Editing a minibinder against a Colwellia STAS/SEC14 domain-containing protein

The starting design is a 65-residue minibinder that lays two helices against a STAS/SEC14 domain-containing protein from Colwellia.

Target: MNAHGSYKLEVNRNTVTFIAYDAWNYEAAIEWGKEFKSIVLQMNNEPWACLVDLTEWELATPDTRSYISELYLWLNNQNLKYLVVVFGLSIQKEILEKTYKILTNVEKKYCEDIGKANNWLNSVGF

Starting design: QAADDEDERRREIIEEYLEILELLLRYFRELTRNRGDSARSRREYRAVRRWIQRFLYFFFEAFAQ

Predicted starting complex, target first:
Amino acid sequence: MNAHGSYKLEVNRNTVTFIAYDAWNYEAAIEWGKEFKSIVLQMNNEPWACLVDLTEWELATPDTRSYISELYLWLNNQNLKYLVVVFGLSIQKEILEKTYKILTNVEKKYCEDIGKANNWLNSVGF
Amino acid sequence: QAADDEDERRREIIEEYLEILELLLRYFRELTRNRGDSARSRREYRAVRRWIQRFLYFFFEAFAQ
Repeated sequence: MNAHGSYKLEVNRNTVTFIAYDAWNYEAAIEWGKEFKSIVLQMNNEPWACLVDLTEWELATPDTRSYISELYLWLNNQNLKYLVVVFGLSIQKEILEKTYKILTNVEKKYCEDIGKANNWLNSVGF
Repeated sequence: QAADDEDERRREIIEEYLEILELLLRYFRELTRNRGDSARSRREYRAVRRWIQRFLYFFFEAFAQ
């Protein structure tokens, strides 16, 4: 089955920027998850922060939820300190809140603006 | 026994699709009421309308196999 949707992952020092595009199916989540896990392991368990930009993202099929949930359970032990999520629309937050609650060892912030997200990360040292 | 487990898993996936569809339709109804209020409201209306169409496409792709 073909992947739908795309993403961009960038790393600058100990900050990972994840930008999602379009609507995702299960195959897109798997492709993203493989690359994301690789980046996280390269942090060598040093403290790091993540910015998730969903302003160009739509939604994902429900069957991606179990895969993302497993990844987030794993992520709880990878020394992520700060997560900021930029939602394009409030429905995105409502859909994803359950999954983000799996992350319990990280300080989380939700924003509607990339500038505010970057300011917050700078304020906590990223 | 294995067949019963697979049927339960399929029902759970279908229920998740229905949950998301209900959420999309609730947002669509609200945005239809408010679509003239602002540029943001009009943008949200068009986005949710498109997402309902994409959601149905993905649903049929997942269950047409």

On binder helix 1, Glu16 and Tyr17 rest against target Pro62, while Ile20, Leu23, Leu24, Arg26 and Tyr27 line the target helix bearing Ile91, Glu94 and Ile95. On binder helix 2, Trp51 lies among target Glu58, Leu59, Leu89, Ile91 and Gln92, and Arg40 and Glu44 meet the target loop at Gly88 and Leu89. All structures and outcomes here are computed, and none has been measured. Each mutant is made from the best design so far, called the parent.

1. R40Y with W51Y gives a predicted interface about equal to the parent's. Binder Tyr40 hydrogen-bonds to target Ser90, whereas the arginine reached the Gly88 backbone. Binder Tyr51 keeps target Leu59 but trades its other neighbours for Pro62 and Ala60, bonding to the latter's backbone. Gains may offset losses, and neither edit is kept.

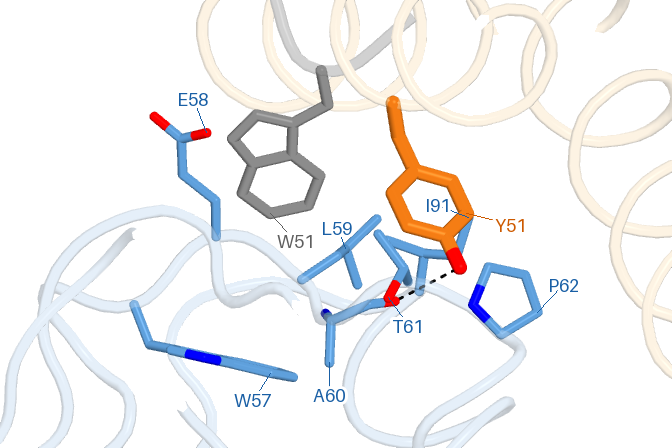
W51Y, with the old side chain gray, the new one orange and target residues blue, including Leu59, Ala60 and Pro62. These views use one predicted model apiece and draw its polar contacts as dashes; the description keeps to bonds found in a majority of the models.

2. Modelled binding deteriorates after Y17M and R54N. In the parent, Tyr17 touches target Pro62 and Arg54 pairs with target Glu58. The mutant cannot be placed reliably, so its contacts offer no explanation, and the parent stays.

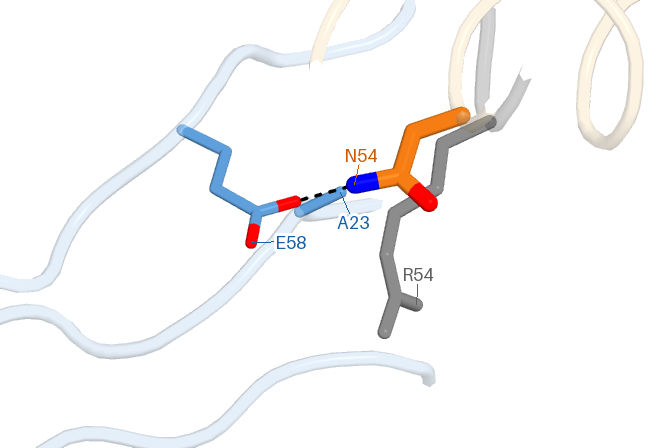
R54N beside target Ala23 and Glu58.

3. When F55L is applied, binding is expected to strengthen. Binder residue 55 moves from target Pro62 to Leu59, while binder Leu23 and Leu24 lose some hydrophobic contacts. Leucine may fit this particular pose more easily, though the contacts do not clearly explain the gain. This mutant becomes the parent.

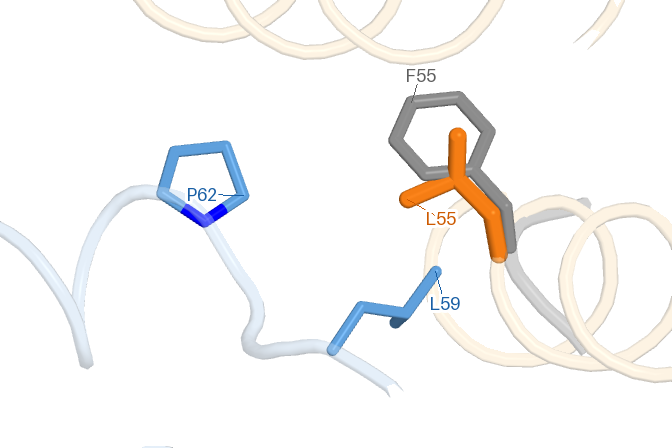
F55L with target Leu59 and Pro62.

4. Carrying F58Y, the binder improves in predicted binding. Its Phe58 lay against target His4, Ala23, Trp24, Asn25 and Thr61, but the more polar tyrosine finds no lasting partner, and the pose shifts. Binder Glu19 gains salt bridges to target Arg65 and Lys98, and binder Ile20 meets target Ile95. The benefit probably comes from this new seating, and F58Y is kept.

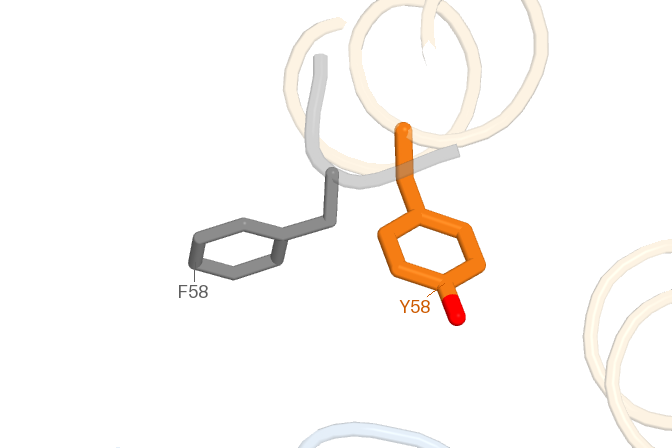
F58Y, with the old binder laid onto the new pose.

5. Computed binding with W51F worsens sharply. Binder Trp51 now covers target Ala23, Leu59, Ala60 and Thr61 and hydrogen-bonds to Glu58. Phenylalanine, smaller and without a ring NH, loses that bond and sits toward target Leu89 and Ile91, while binder Arg26 and Tyr27 release target Glu94. The indole seems to anchor this pose, and it stays.

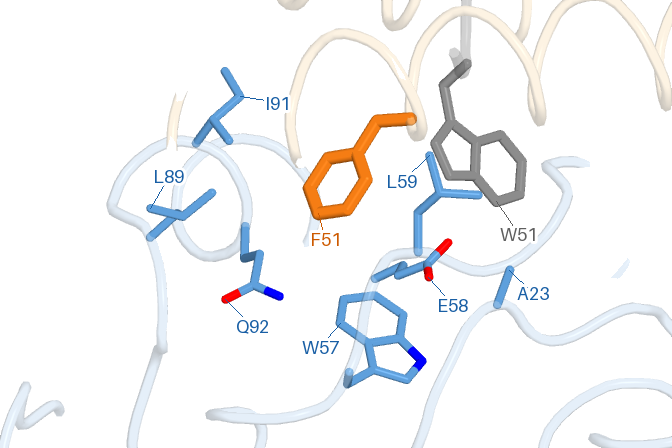
W51F among target Ala23, Glu58, Leu59, Leu89 and Ile91.

6. Predicted binding after E16D and W51F is far worse than the parent's. Binder Asp16 preserves the salt bridge to target Arg65, but binder Phe51 again lacks the bond to target Glu58. Given mutant 5, W51F is the likely cause. Both edits are dropped.

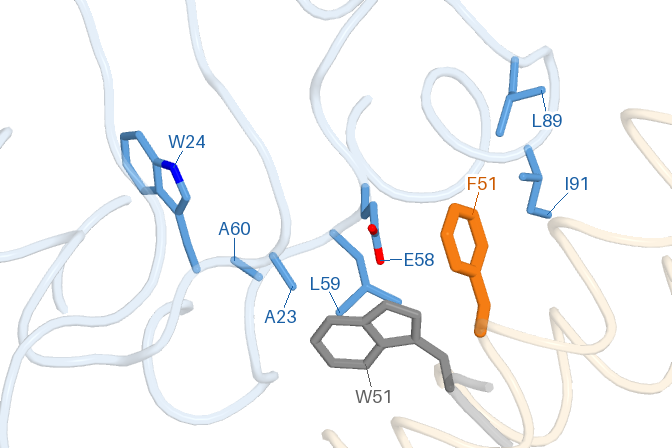
W51F with target Trp24, Glu58, Leu59, Ala60 and Leu89.

7. R26Y yields a modelled interface comparable to the parent's. The salt bridge to target Glu94 disappears and tyrosine makes no stable contact in its place, which suggests that this charge pair contributes little. The parent keeps Arg26.

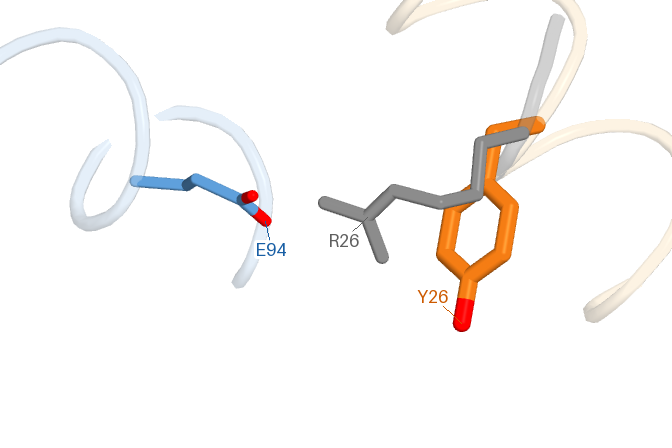
R26Y and target Glu94.

8. After E44A, predicted binding deteriorates greatly. Binder Glu44 hydrogen-bonds to the backbone of target Ser90 and Ile91, at the start of a helix, where free NH groups suit a carboxylate. Alanine retains only the contact with target Leu89, and polar links to target Glu94 and Lys98 also vanish. The glutamate appears to cap the helix and steady the whole pose, and it is retained.

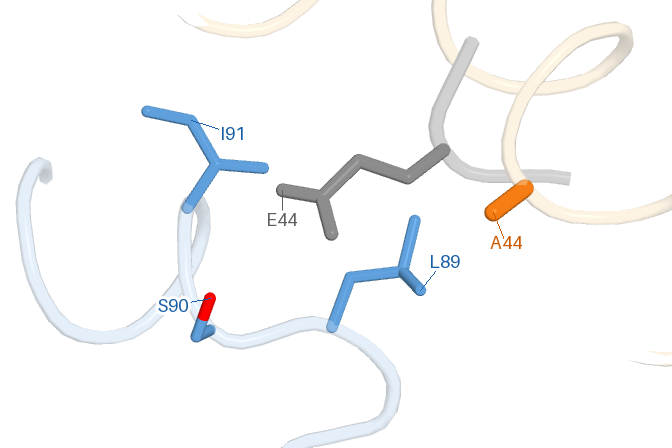
E44A beside target Leu89, Ser90 and Ile91.

9. With E16T, R43S and W51Y applied, binding is expected to weaken greatly. Binder Thr16 cannot form the salt bridge to target Arg65, and binder Ser43 loses arginine's bonds to the backbone of target Thr55 and Trp57. Binder Tyr51 lacks the bond to target Glu58. Tyrosine was tolerated in mutant 1, before the pose shifted and with a different partner edit, so the blame cannot be assigned. None is kept.

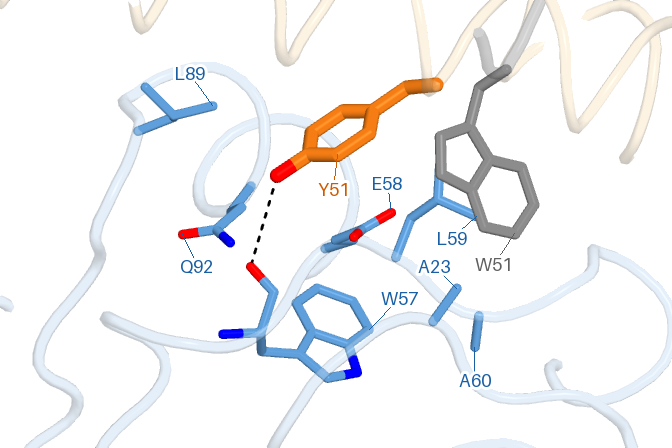
W51Y among target Ala23, Glu58, Leu59 and Leu89.

10. Carrying L23F, L24V and Y27R, the binder is severely impaired in modelled binding. All three original side chains touch target Ile91, and the mutant has no dependable placement. Reshaping this hydrophobic patch while adding a charge may spoil the fit. The parent stands.

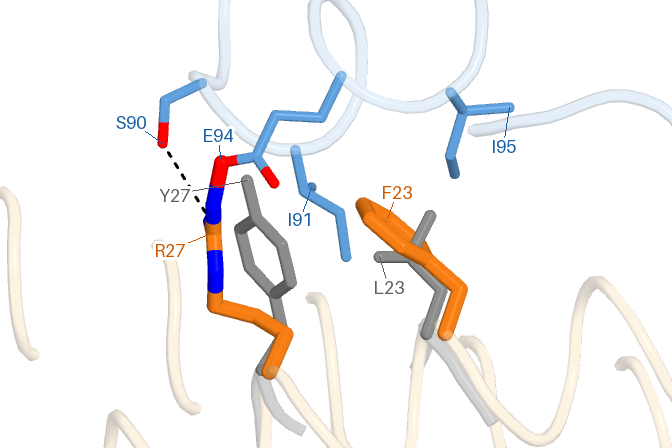
L23F and Y27R with target Ser90, Ile91, Glu94 and Ile95.

11. Predicted binding with E16D, R40K and A47V improves. Binder Asp16 still pairs with target Arg65. Binder Lys40 replaces arginine's backbone bonds to target Phe87, Gly88 and Glu112 with a salt bridge to Glu112. Where binder Ala47 only grazed target Leu89, valine sits against both Leu89 and Glu58. Either the charge pair or the fuller packing could be responsible, and all three edits carry forward.

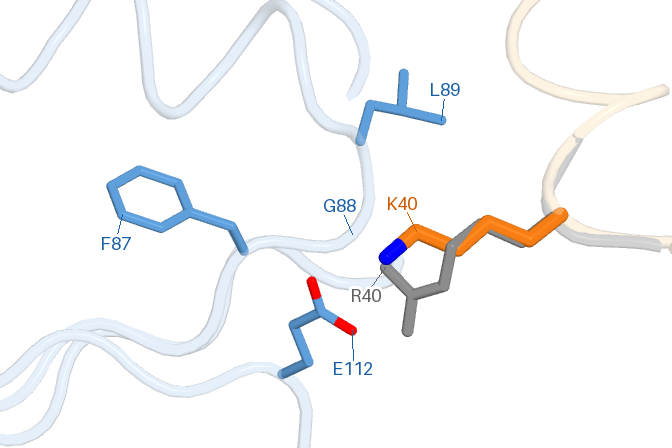
R40K near target Phe87, Gly88, Leu89 and Glu112.

12. Computed binding after Y27S is on par with the parent's. Binder Tyr27 contacts target Ser90 and Ile91 and hydrogen-bonds to Glu94, whereas serine just brushes Ile91. As in mutant 7, polar contacts with target Glu94 look dispensable. The edit is not adopted.

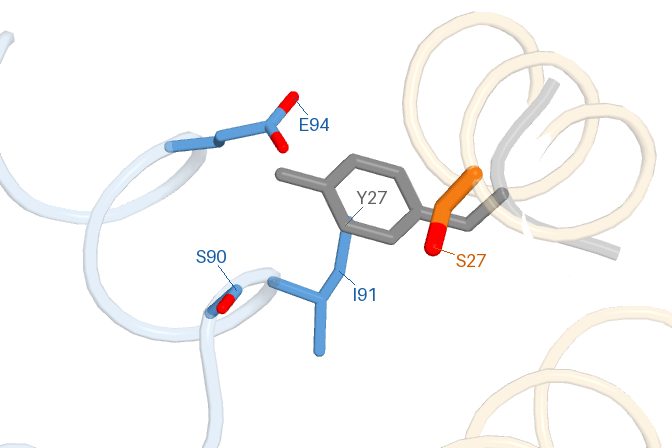
Y27S with target Ser90, Ile91 and Glu94.

13. E44D with L55M gives a much poorer predicted interface. Binder Met55 touches target Pro62 as leucine did, but binder Asp44 loses the backbone bonds to target Ser90 and Ile91. This echoes E44A and suggests that the carboxylate needs glutamate's reach, although L55M may contribute. Both are discarded.

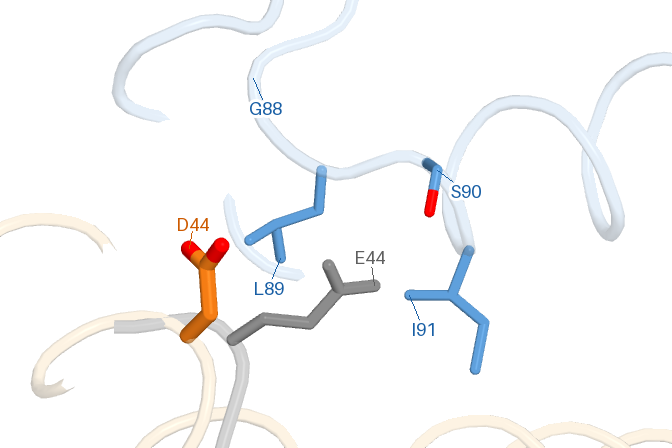
E44D beside target Gly88, Leu89, Ser90 and Ile91.

14. Modelled binding deteriorates steeply after V47L and R54K. Binder Leu47 loses valine's packing against target Glu58 and Leu89. Binder residue 54, formerly just within reach of target Ala23, gains a salt bridge to target Glu58. Leucine may be too long for its space, but the edits are not tested apart, and neither is kept.

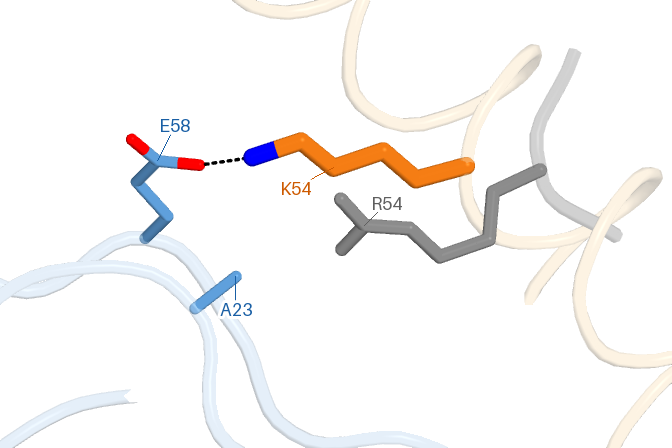
R54K with target Ala23 and Glu58.

15. When I13K, Y17I and R43L are applied, binding is predicted to weaken greatly. In the parent, Ile13 skims target Asp63, Tyr17 covers target Pro62 and Asp63, and Arg43 bonds to the backbone of target Thr55 and Trp57. Leucine cannot make those bonds, but with no reliable pose for the mutant the cause is uncertain. The parent is unchanged.

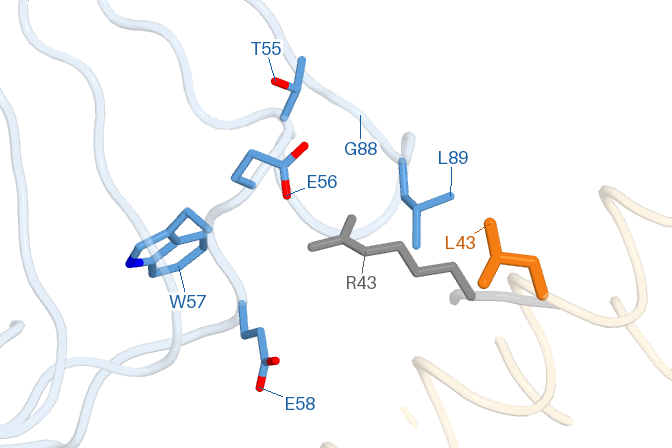
R43L near target Thr55, Glu56, Trp57 and Leu89.

16. Carrying L24V, the binder is heavily impaired in computed binding. Its Leu24 rests on target Ile91, while the shorter valine scarcely reaches Ile91 or Leu59, and other helix 1 contacts fall away. Leucine's length seems necessary to seat this helix, which may also partly explain mutant 10. The leucine stays.

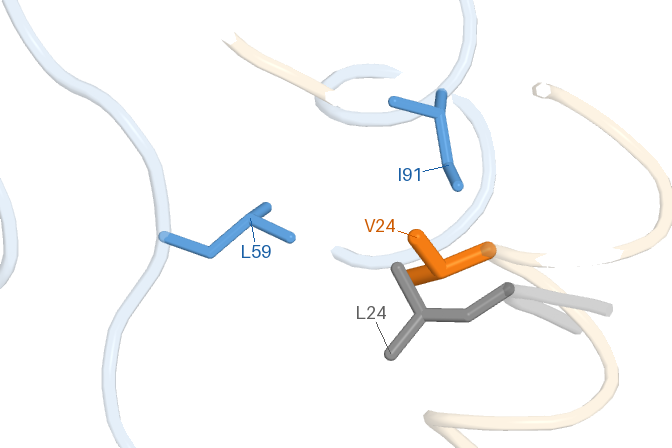
L24V with target Leu59 and Ile91.

17. Predicted binding with I20V and L55F improves. Binder Val20 keeps target Pro62 but gives up Ile95, and binder Phe55 loses leucine's hold on target Pro62. Elsewhere, binder Asp16 meets target Pro62, binder Tyr17 hydrogen-bonds to target Asp63, and binder Glu61 reaches target Met1. The gain may therefore be indirect, and the reversal of F55L suggests that the preference there depends on context. Both edits are kept.

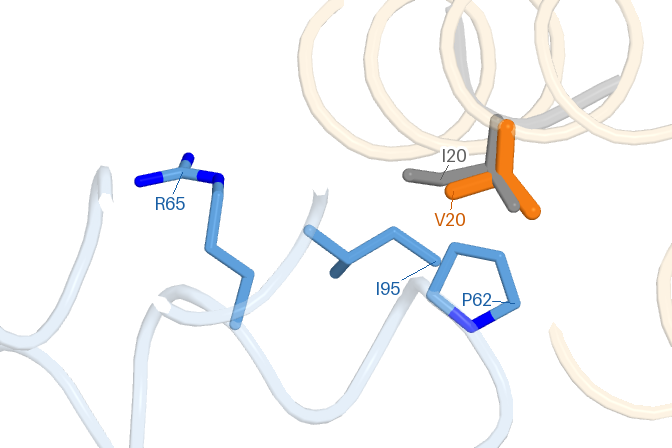
I20V with target Pro62, Arg65 and Ile95.

Mutant 17 is the best design overall, with a confidently modelled interface and far better predicted binding than the start. Its net edits are E16D, I20V, R40K, A47V and F58Y.

Final design: QAADDEDERRREIIEDYLEVLELLLRYFRELTRNRGDSAKSRREYRVVRRWIQRFLYYFFEAFAQ

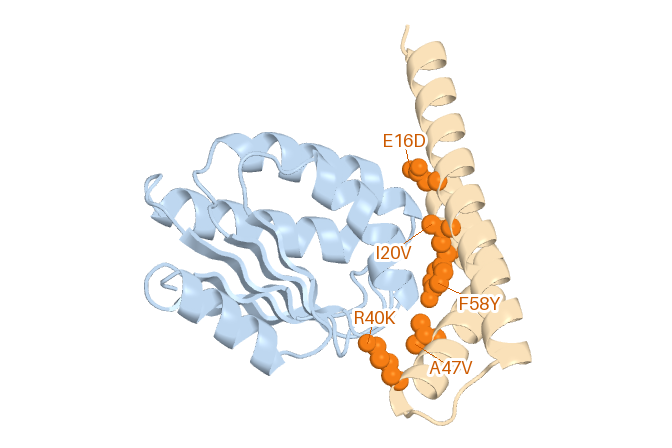
The final complex, with the target pale blue, the binder pale orange and side chains that differ from the start as orange spheres.

The predictions most clearly favor three binder residues, each tested by a single edit. Trp51 supplies a broad ring against target Leu59 to Thr61 and a hydrogen bond to Glu58. Glu44 supplies a carboxylate long enough to reach the backbone of target Ser90 and Ile91. Leu24 supplies a hydrophobic side chain that extends to target Ile91.

With less certainty, since the evidence comes from combined edits, they favor binder Arg43 at the backbone of target Thr55 and Trp57, a compact Val47 against target Leu89, Lys40 near target Glu112, Tyr17 over target Pro62 and Asp63, and an acid at position 16 facing target Arg65. Binder Tyr58 is preferred to phenylalanine, apparently through its effect on the pose, while binder positions 26 and 27 each tolerate losing their link to target Glu94. The changes to avoid are shortening binder residues 24 or 44 and shrinking the ring at 51 in this pose, even when the substitution looks conservative.